# Substitutions in a minibinder against an allene oxide cyclase barrel-like protein

The target was an allene oxide cyclase barrel-like domain-containing protein from Actinomycetes.

Target sequence, possibly a single domain: MLELRMIEKTTKIHMNMEVDPRHVPVGWVALYFDDLYDESGTELIGKAYGVNHAIGERKSDGHMIQYVTEQFHLEDGSLCAEGPMDRQAVIAQEWVQIPVKGTAGIYLGMSGLWSWRLIDLTDPLIPLVSNIKLGP

Starting minibinder: MTLEERRELLKRQGREFVDKVASDMRARGKPIDEEVLRAFKRGVDRRVDIRMIFESDDDFEDIVDEAARR

A model of the two together, with the target as the first chain:
Amino acid sequence: MLELRMIEKTTKIHMNMEVDPRHVPVGWVALYFDDLYDESGTELIGKAYGVNHAIGERKSDGHMIQYVTEQFHLEDGSLCAEGPMDRQAVIAQEWVQIPVKGTAGIYLGMSGLWSWRLIDLTDPLIPLVSNIKLGP
Amino acid sequence: MTLEERRELLKRQGREFVDKVASDMRARGKPIDEEVLRAFKRGVDRRVDIRMIFESDDDFEDIVDEAARR
Repeated sequence: MLELRMIEKTTKIHMNMEVDPRHVPVGWVALYFDDLYDESGTELIGKAYGVNHAIGERKSDGHMIQYVTEQFHLEDGSLCAEGPMDRQAVIAQEWVQIPVKGTAGIYLGMSGLWSWRLIDLTDPLIPLVSNIKLGP
Repeated sequence: MTLEERRELLKRQGREFVDKVASDMRARGKPIDEEVLRAFKRGVDRRVDIRMIFESDDDFEDIVDEAARR
């Protein structure tokens, strides 16, 4: 089992519409670039980029369902994560879990979960705690 | 109109957004790598497929199952 503990910070984000981050509409798309830091948040160890998309409201509770695809590029390899999440949980700073696969380097052939949560909703760098656990 | 026509329209719109971002960044002297642009386009295409499953079934588990298939 391999574990990565990181802090992600957004360096650039492009949205297809202006939004209230607490009430994004269906069809909202964000293209983003993140820097990856070690657990302390101080040493740059990689880069990530991805797409967020608001896909629709769940009928049971009205929560917006968001879908992410993210590529992680570290010195020793690469990973890709993709999956849905409850945006209400995201803005509540709860942990969300997304499937992840190793795509290159030492991670190739491994799979697991990308667990993350937002740290500070007011920070323009959109910092998040980002943990990846991989197995065979 | 048809579901397939709607799927292709939404995918075209997503890819056009990526192309606009790429063009804007090129004009600012900060071009985005082609590999990244291809990943963005795959992402916006993939989301249309997931969105249409969600609209037809509205079951969160179906969206998760589709994501796992890639």

All structures and binding effects described here came from calculation, not from experiment.

## Trial 1: F17Y

Phe17, in the binder's first helix, lay against the target's His14, Met15, Asn16, Val29 and Leu31. Changing it to tyrosine had a strongly negative predicted effect. The variant could not be placed reliably on the target, perhaps because the added hydroxyl was hard to accommodate in this setting.

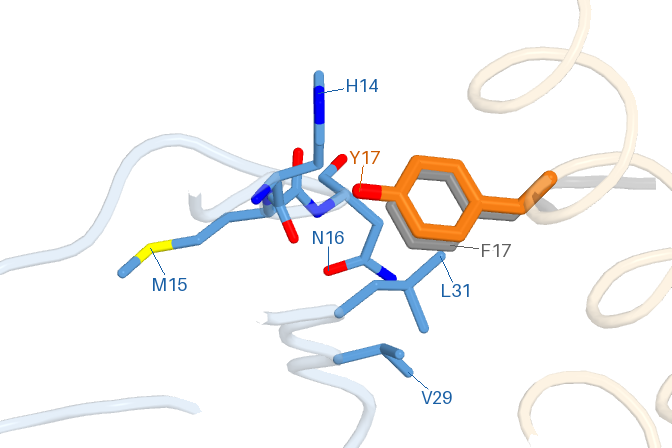
F17Y, with the old side chain in gray, the new one in orange and target residues His14, Met15, Asn16, Val29 and Leu31 in blue. Dashes in these pictures mark polar contacts in a single prediction; a bond that most other predictions lack is treated as absent in the text.

## Trial 2: F40E

Glutamate replaced Phe40 in the binder's second helix, whose ring covered the target's Leu31, Phe33, Tyr49 and Gly50. The calculation heavily disfavored this and gave no dependable binding mode. Burying a charge against such a nonpolar patch was probably too costly.

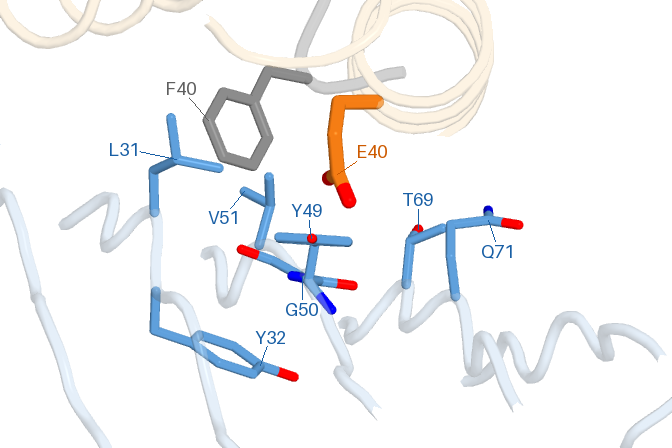
F40E among target residues including Leu31, Tyr49, Gly50 and Val51.

## Trial 3: F40R/V44L

The binder's Phe40 became arginine, while Val44, which only grazed the target's Val29, Leu31 and Val51, became leucine. The pair was expected to be a much weaker binder than the parent. No convincing complex emerged. A charge at position 40 was again a plausible cause, although the leucine could have contributed.

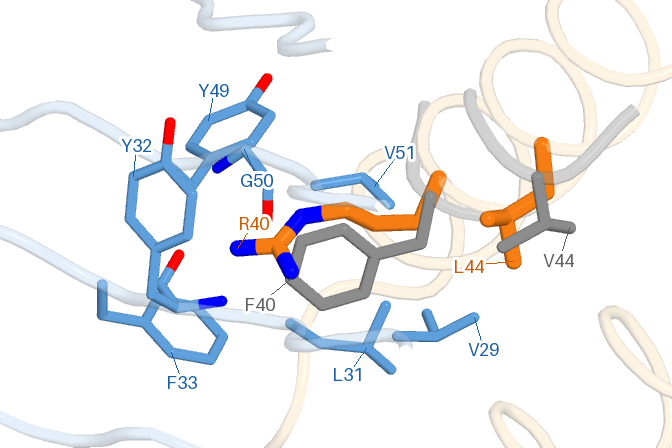
F40R/V44L laid onto the parent's pose, near target residues including Val29, Leu31, Phe33 and Tyr49.

## Trial 4: I32S

Ile32, in the loop after the binder's first helix, rested on the target's Phe33 and was changed to serine. The predicted effect was large and negative, and the binder's placement became uncertain. A small polar side chain presumably could not cover the aromatic ring as isoleucine had.

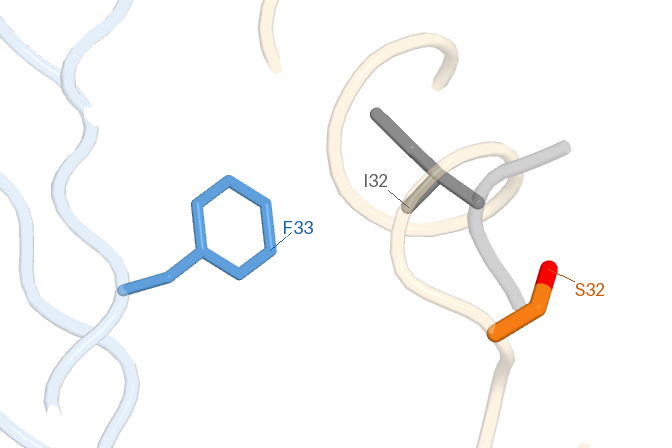
I32S beside the target's Phe33.

## Trial 5: V36W

Tryptophan took the place of Val36, a second-helix binder residue seated against the target's Phe33 and Tyr49. This was strongly disfavored by the calculation. With no trustworthy pose to inspect, the likeliest explanation was that the indole exceeded the available space.

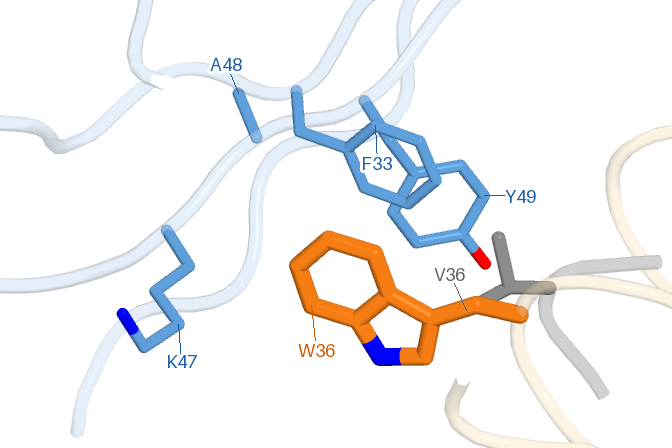
V36W with target residues Phe33, Lys47, Ala48 and Tyr49.

## Trial 6: V18W

In the binder's first helix, Val18 touched the target's Leu31. With tryptophan there, the design was expected to be a far weaker binder. It found no well-defined position on the target, and the bulky ring may have crowded either the interface or the binder's own helices.

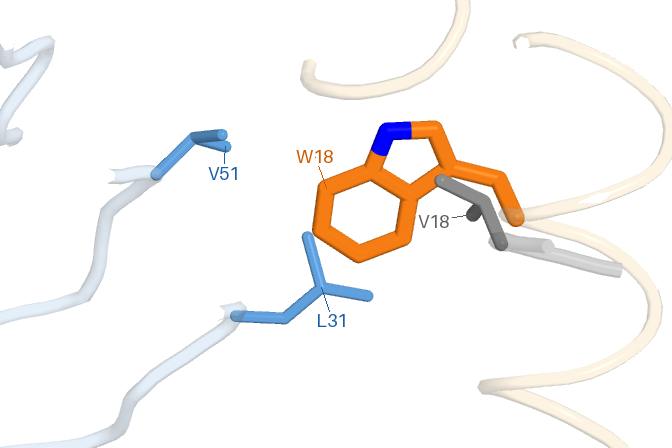
V18W superimposed on the parent's pose, beside the target's Leu31 and Val51.

## Trial 7: V36L

The binder's Val36, in contact with the target's Phe33 and Tyr49, became leucine. The predicted effect was negative. Leu36 kept Tyr49 but lost Phe33, and the binder's Val18 and Ala39 came away from the target's Leu31 and Tyr49. New contacts from binder Met25 to target Phe33 and binder Arg47 to target Thr69 apparently did not compensate. Together with trial 5, this suggested little room for anything larger than valine.

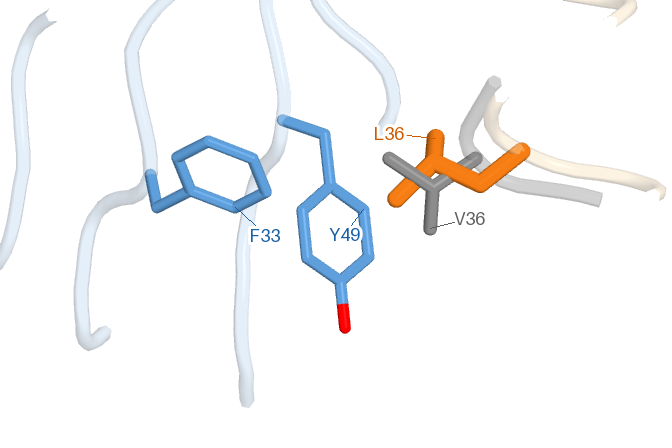
V36L next to the target's Phe33 and Tyr49.

## Trial 8: R51A

Arg51, in the binder's second helix, lay along the target's His53 and Ile55 and was trimmed to alanine. The calculation was essentially indifferent, so the parent stayed. Ala51 still touched Ile55, and the binder's Arg70 gained contact with the target's Glu82. The long side chain seemed dispensable in this parent.

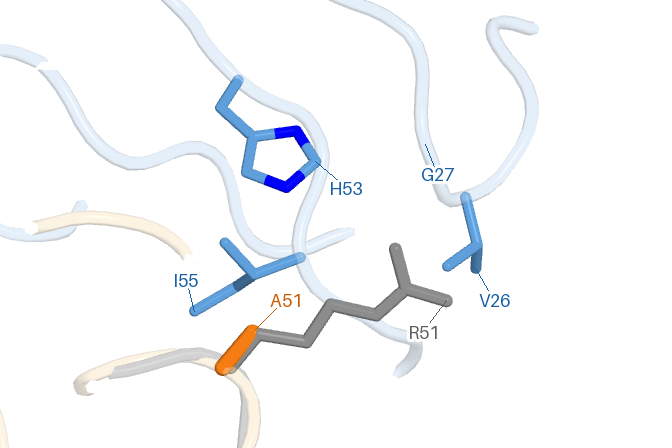
R51A with target residues Val26, Gly27, His53 and Ile55.

## Trial 9: F17Y/F54H

The substitution from trial 1 was combined with histidine at the binder's Phe54, a second-helix residue that contacted the target's Ile55, Gly56, Glu57, Arg58 and Ile65. The result was expected to be a weaker binder.

Binder Tyr17 hydrogen-bonded to the target backbone at Met15 and Asn16, but His54 made no lasting contact, and nearby interactions rearranged. Losing the Phe54 packing may have hurt, though that change was never tested alone. The contacts did not explain why the pair fared less badly than F17Y by itself.

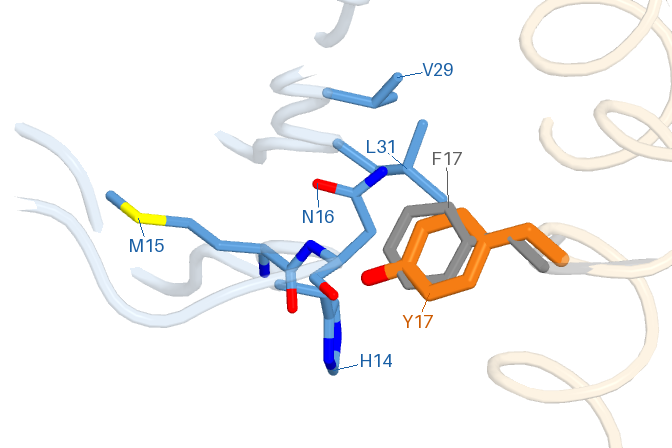
The F17Y substitution of this pair, with the target's His14, Met15, Asn16, Val29 and Leu31.

## Trial 10: F60Y

Phe60, in the binder's third helix, sat against the target's Ile65, Pro84 and Met85. Tyrosine here was favored by the calculation, and this variant replaced the starting design as the parent. The ring stayed on Ile65 and Pro84, gave up Met85 and formed a hydrogen bond to the Pro84 backbone. Adding a polar link while preserving most of the packing probably accounted for the gain.

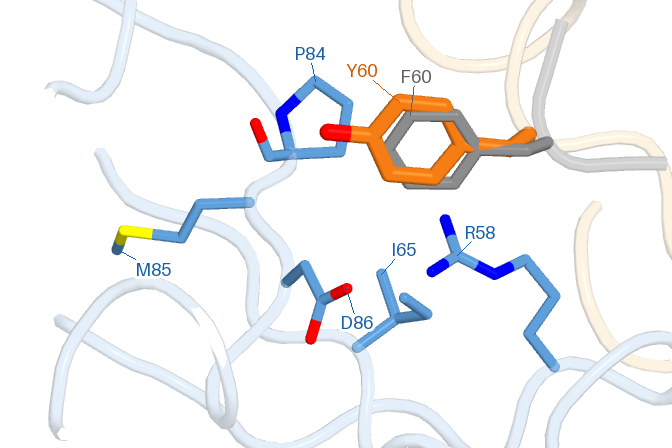
F60Y with target residues Arg58, Ile65, Pro84, Met85 and Asp86.

## Trial 11: M25F/R46M

Phenylalanine replaced the binder's first-helix Met25, which touched the target's Lys12 and His14, and methionine replaced its second-helix Arg46, which formed a salt bridge with the target's Glu82. The predicted effect was severely negative, leaving no credible bound arrangement. Crowding by the rigid ring, loss of the charge pair, or both could have been responsible.

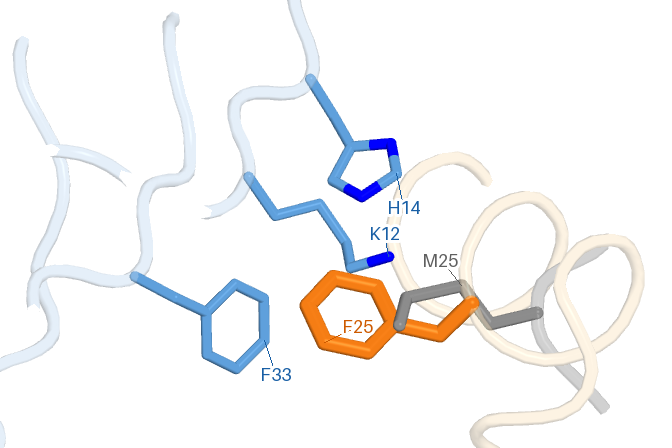
M25F laid onto the parent's pose, near the target's Lys12, His14 and Phe33.

## Trial 12: D58A

Asp58, in the loop before the binder's third helix, hydrogen-bonded to the backbone of the target's Lys59. The calculation disfavored alanine in its place. Ala58 had no persistent partner, and although the binder's Asp57 picked up a salt bridge to Lys59, that seemed a poor substitute for the backbone bond.

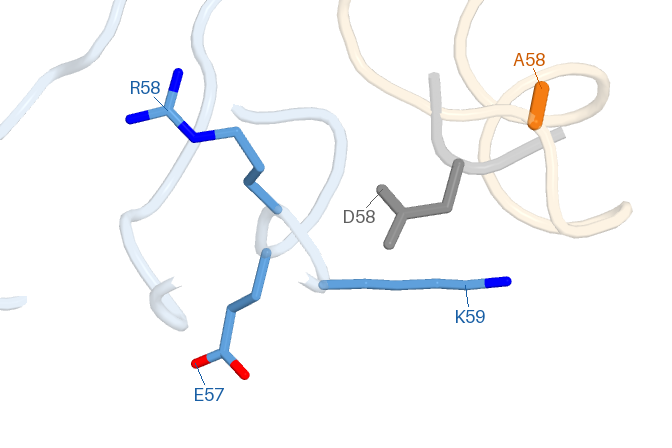
D58A beside the target's Glu57, Arg58 and Lys59.

## Trial 13: R47L

Arg47, in the binder's second helix, leaned on the target's His53 and was changed to leucine. This variant was expected to be a stronger binder and became the parent. Leu47 reached the target's Val51 and Tyr67 as well as His53, while binder Arg46 lost its packing against target Glu82. A compact, uncharged side chain likely fitted this part of the sheet better.

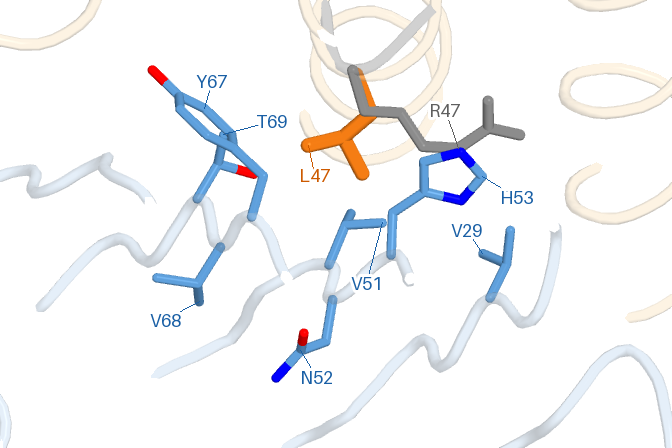
R47L among target residues including Val51, His53, Tyr67 and Thr69.

## Trial 14: R26K/L47Q

The binder's first-helix Arg26, which had no regular target contact, became lysine, and Leu47, lying on the target's Val51, His53 and Tyr67, became glutamine. The predicted effect was positive, and both substitutions were carried forward.

Gln47 kept those neighbors and added hydrogen bonds to the target's Thr69 and to the backbone of Val51 and Tyr67. Binder Arg51 also hydrogen-bonded to target His53, and binder Arg46 settled back against Glu82. Since Lys26 remained off the interface, glutamine's amide was the likelier source of the gain, though it was not tested separately.

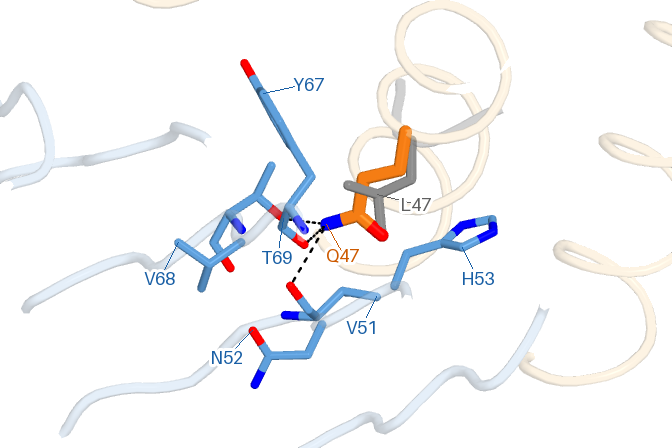
L47Q with target residues including Val51, His53, Tyr67 and Thr69.

## Trial 15: M25D/E35H

Aspartate replaced the binder's Met25, next to the target's Lys12 and His14, and histidine replaced its second-helix Glu35, which just brushed the target's Tyr49. The predicted effect was about neutral, and neither was kept. Asp25 formed a salt bridge with Lys12 and a hydrogen bond with His14, while His35 stayed peripheral. Polar contacts may have roughly repaid the lost packing.

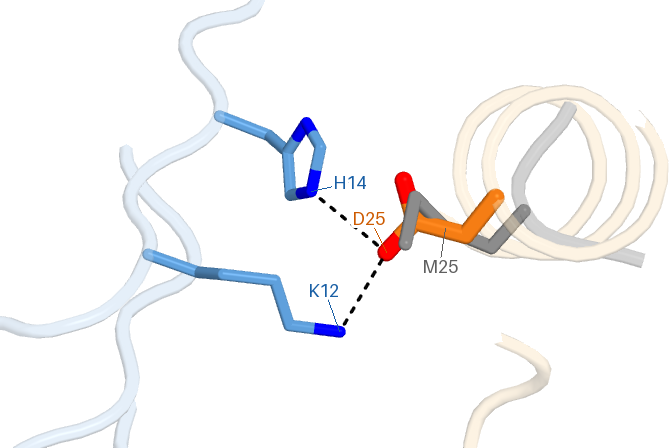
M25D beside the target's Lys12 and His14.

## Trial 16: F40Y

The binder's Phe40, now covering the target's Leu31, Phe33, Tyr49, Gly50 and Val51, became tyrosine. The variant was expected to bind about as well as the parent, which was retained. Tyr40 hydrogen-bonded to the backbone of the target's Tyr32 but left Phe33 and Tyr49, and binder Ile32 also lost Phe33. Gains and losses appeared to cancel, with an aromatic ring tolerated where the charged variants had failed.

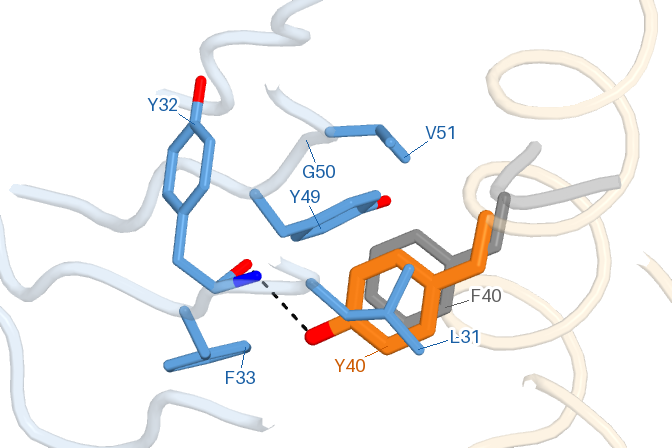
F40Y with the target's Leu31, Tyr32, Phe33, Tyr49, Gly50 and Val51.

## Trial 17: I32T

Threonine was substituted for Ile32, the binder loop residue on the target's Phe33. The calculation strongly disfavored it. Thr32 hardly reached the ring, the binder shifted, and the hydrogen bonds from its Gln47 and Arg51 to the target's Thr69 and His53 disappeared. As with serine, a polar residue here seemed to remove a hydrophobic anchor.

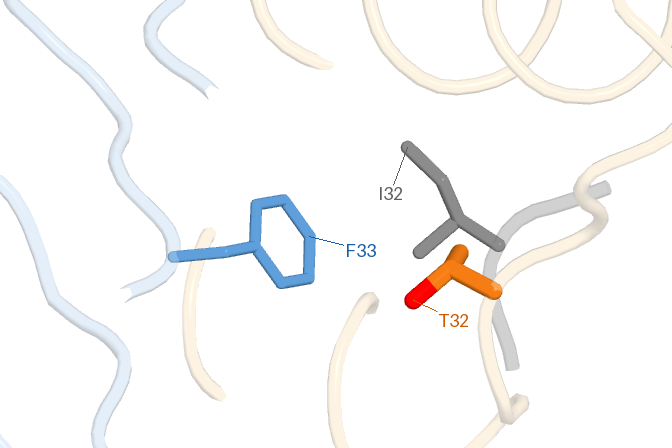
I32T next to the target's Phe33.

## Trial 18: I32V

The binder's Ile32, against the target's Phe33, was shortened to valine. Predicted binding was practically unchanged, and the parent stayed. Val32 held on to Phe33, which the binder's Met25 now touched too. Because valine and threonine are similar in shape, nonpolar character probably mattered more here than exact size.

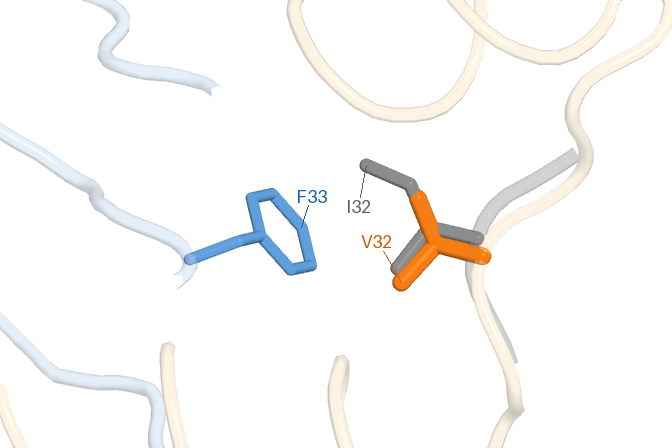
I32V alongside the target's Phe33.

## The final design and what the target wants

The best design came from trial 14. It carried R26K/R47Q/F60Y and was expected to be a much stronger binder than the starting design.

Final sequence: MTLEERRELLKRQGREFVDKVASDMKARGKPIDEEVLRAFKRGVDRQVDIRMIFESDDDYEDIVDEAARR

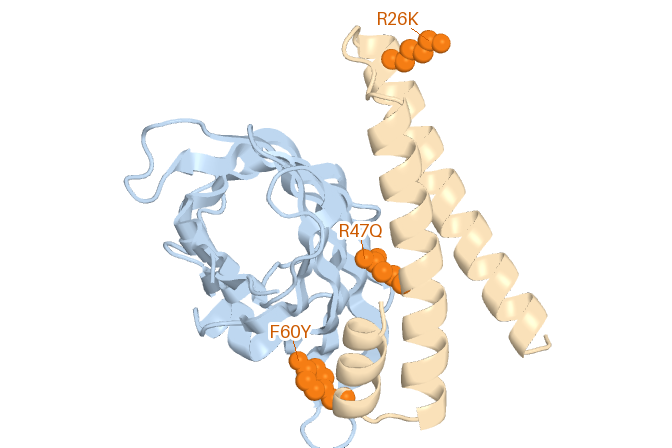
The final complex, with the target in pale blue, the binder in pale orange and the side chains of R26K/R47Q/F60Y as orange spheres.

The predictions favored close nonpolar packing around the target's Leu31, Phe33 and Tyr49. On the binder, that meant phenylalanine at 17, phenylalanine or tyrosine at 40, isoleucine or valine at 32, and compact valines at 18 and 36.

Elsewhere, they favored side chains that combined packing with hydrogen bonds to the target backbone: the binder's Gln47 at target Val51 and Tyr67, and its Asp58 at target Lys59. Tyrosine was preferred at binder position 60, although its hydrogen bond to target Pro84 was absent from the final model. The binder's Phe54 and Arg46 looked worth keeping, on evidence from paired substitutions only, whereas positions 25, 35 and 51 tolerated some change.

The calculation argued against a small polar residue at binder position 32, a charge at 40, extra bulk at 18 or 36, tyrosine at 17 and removal of the carboxylate at 58.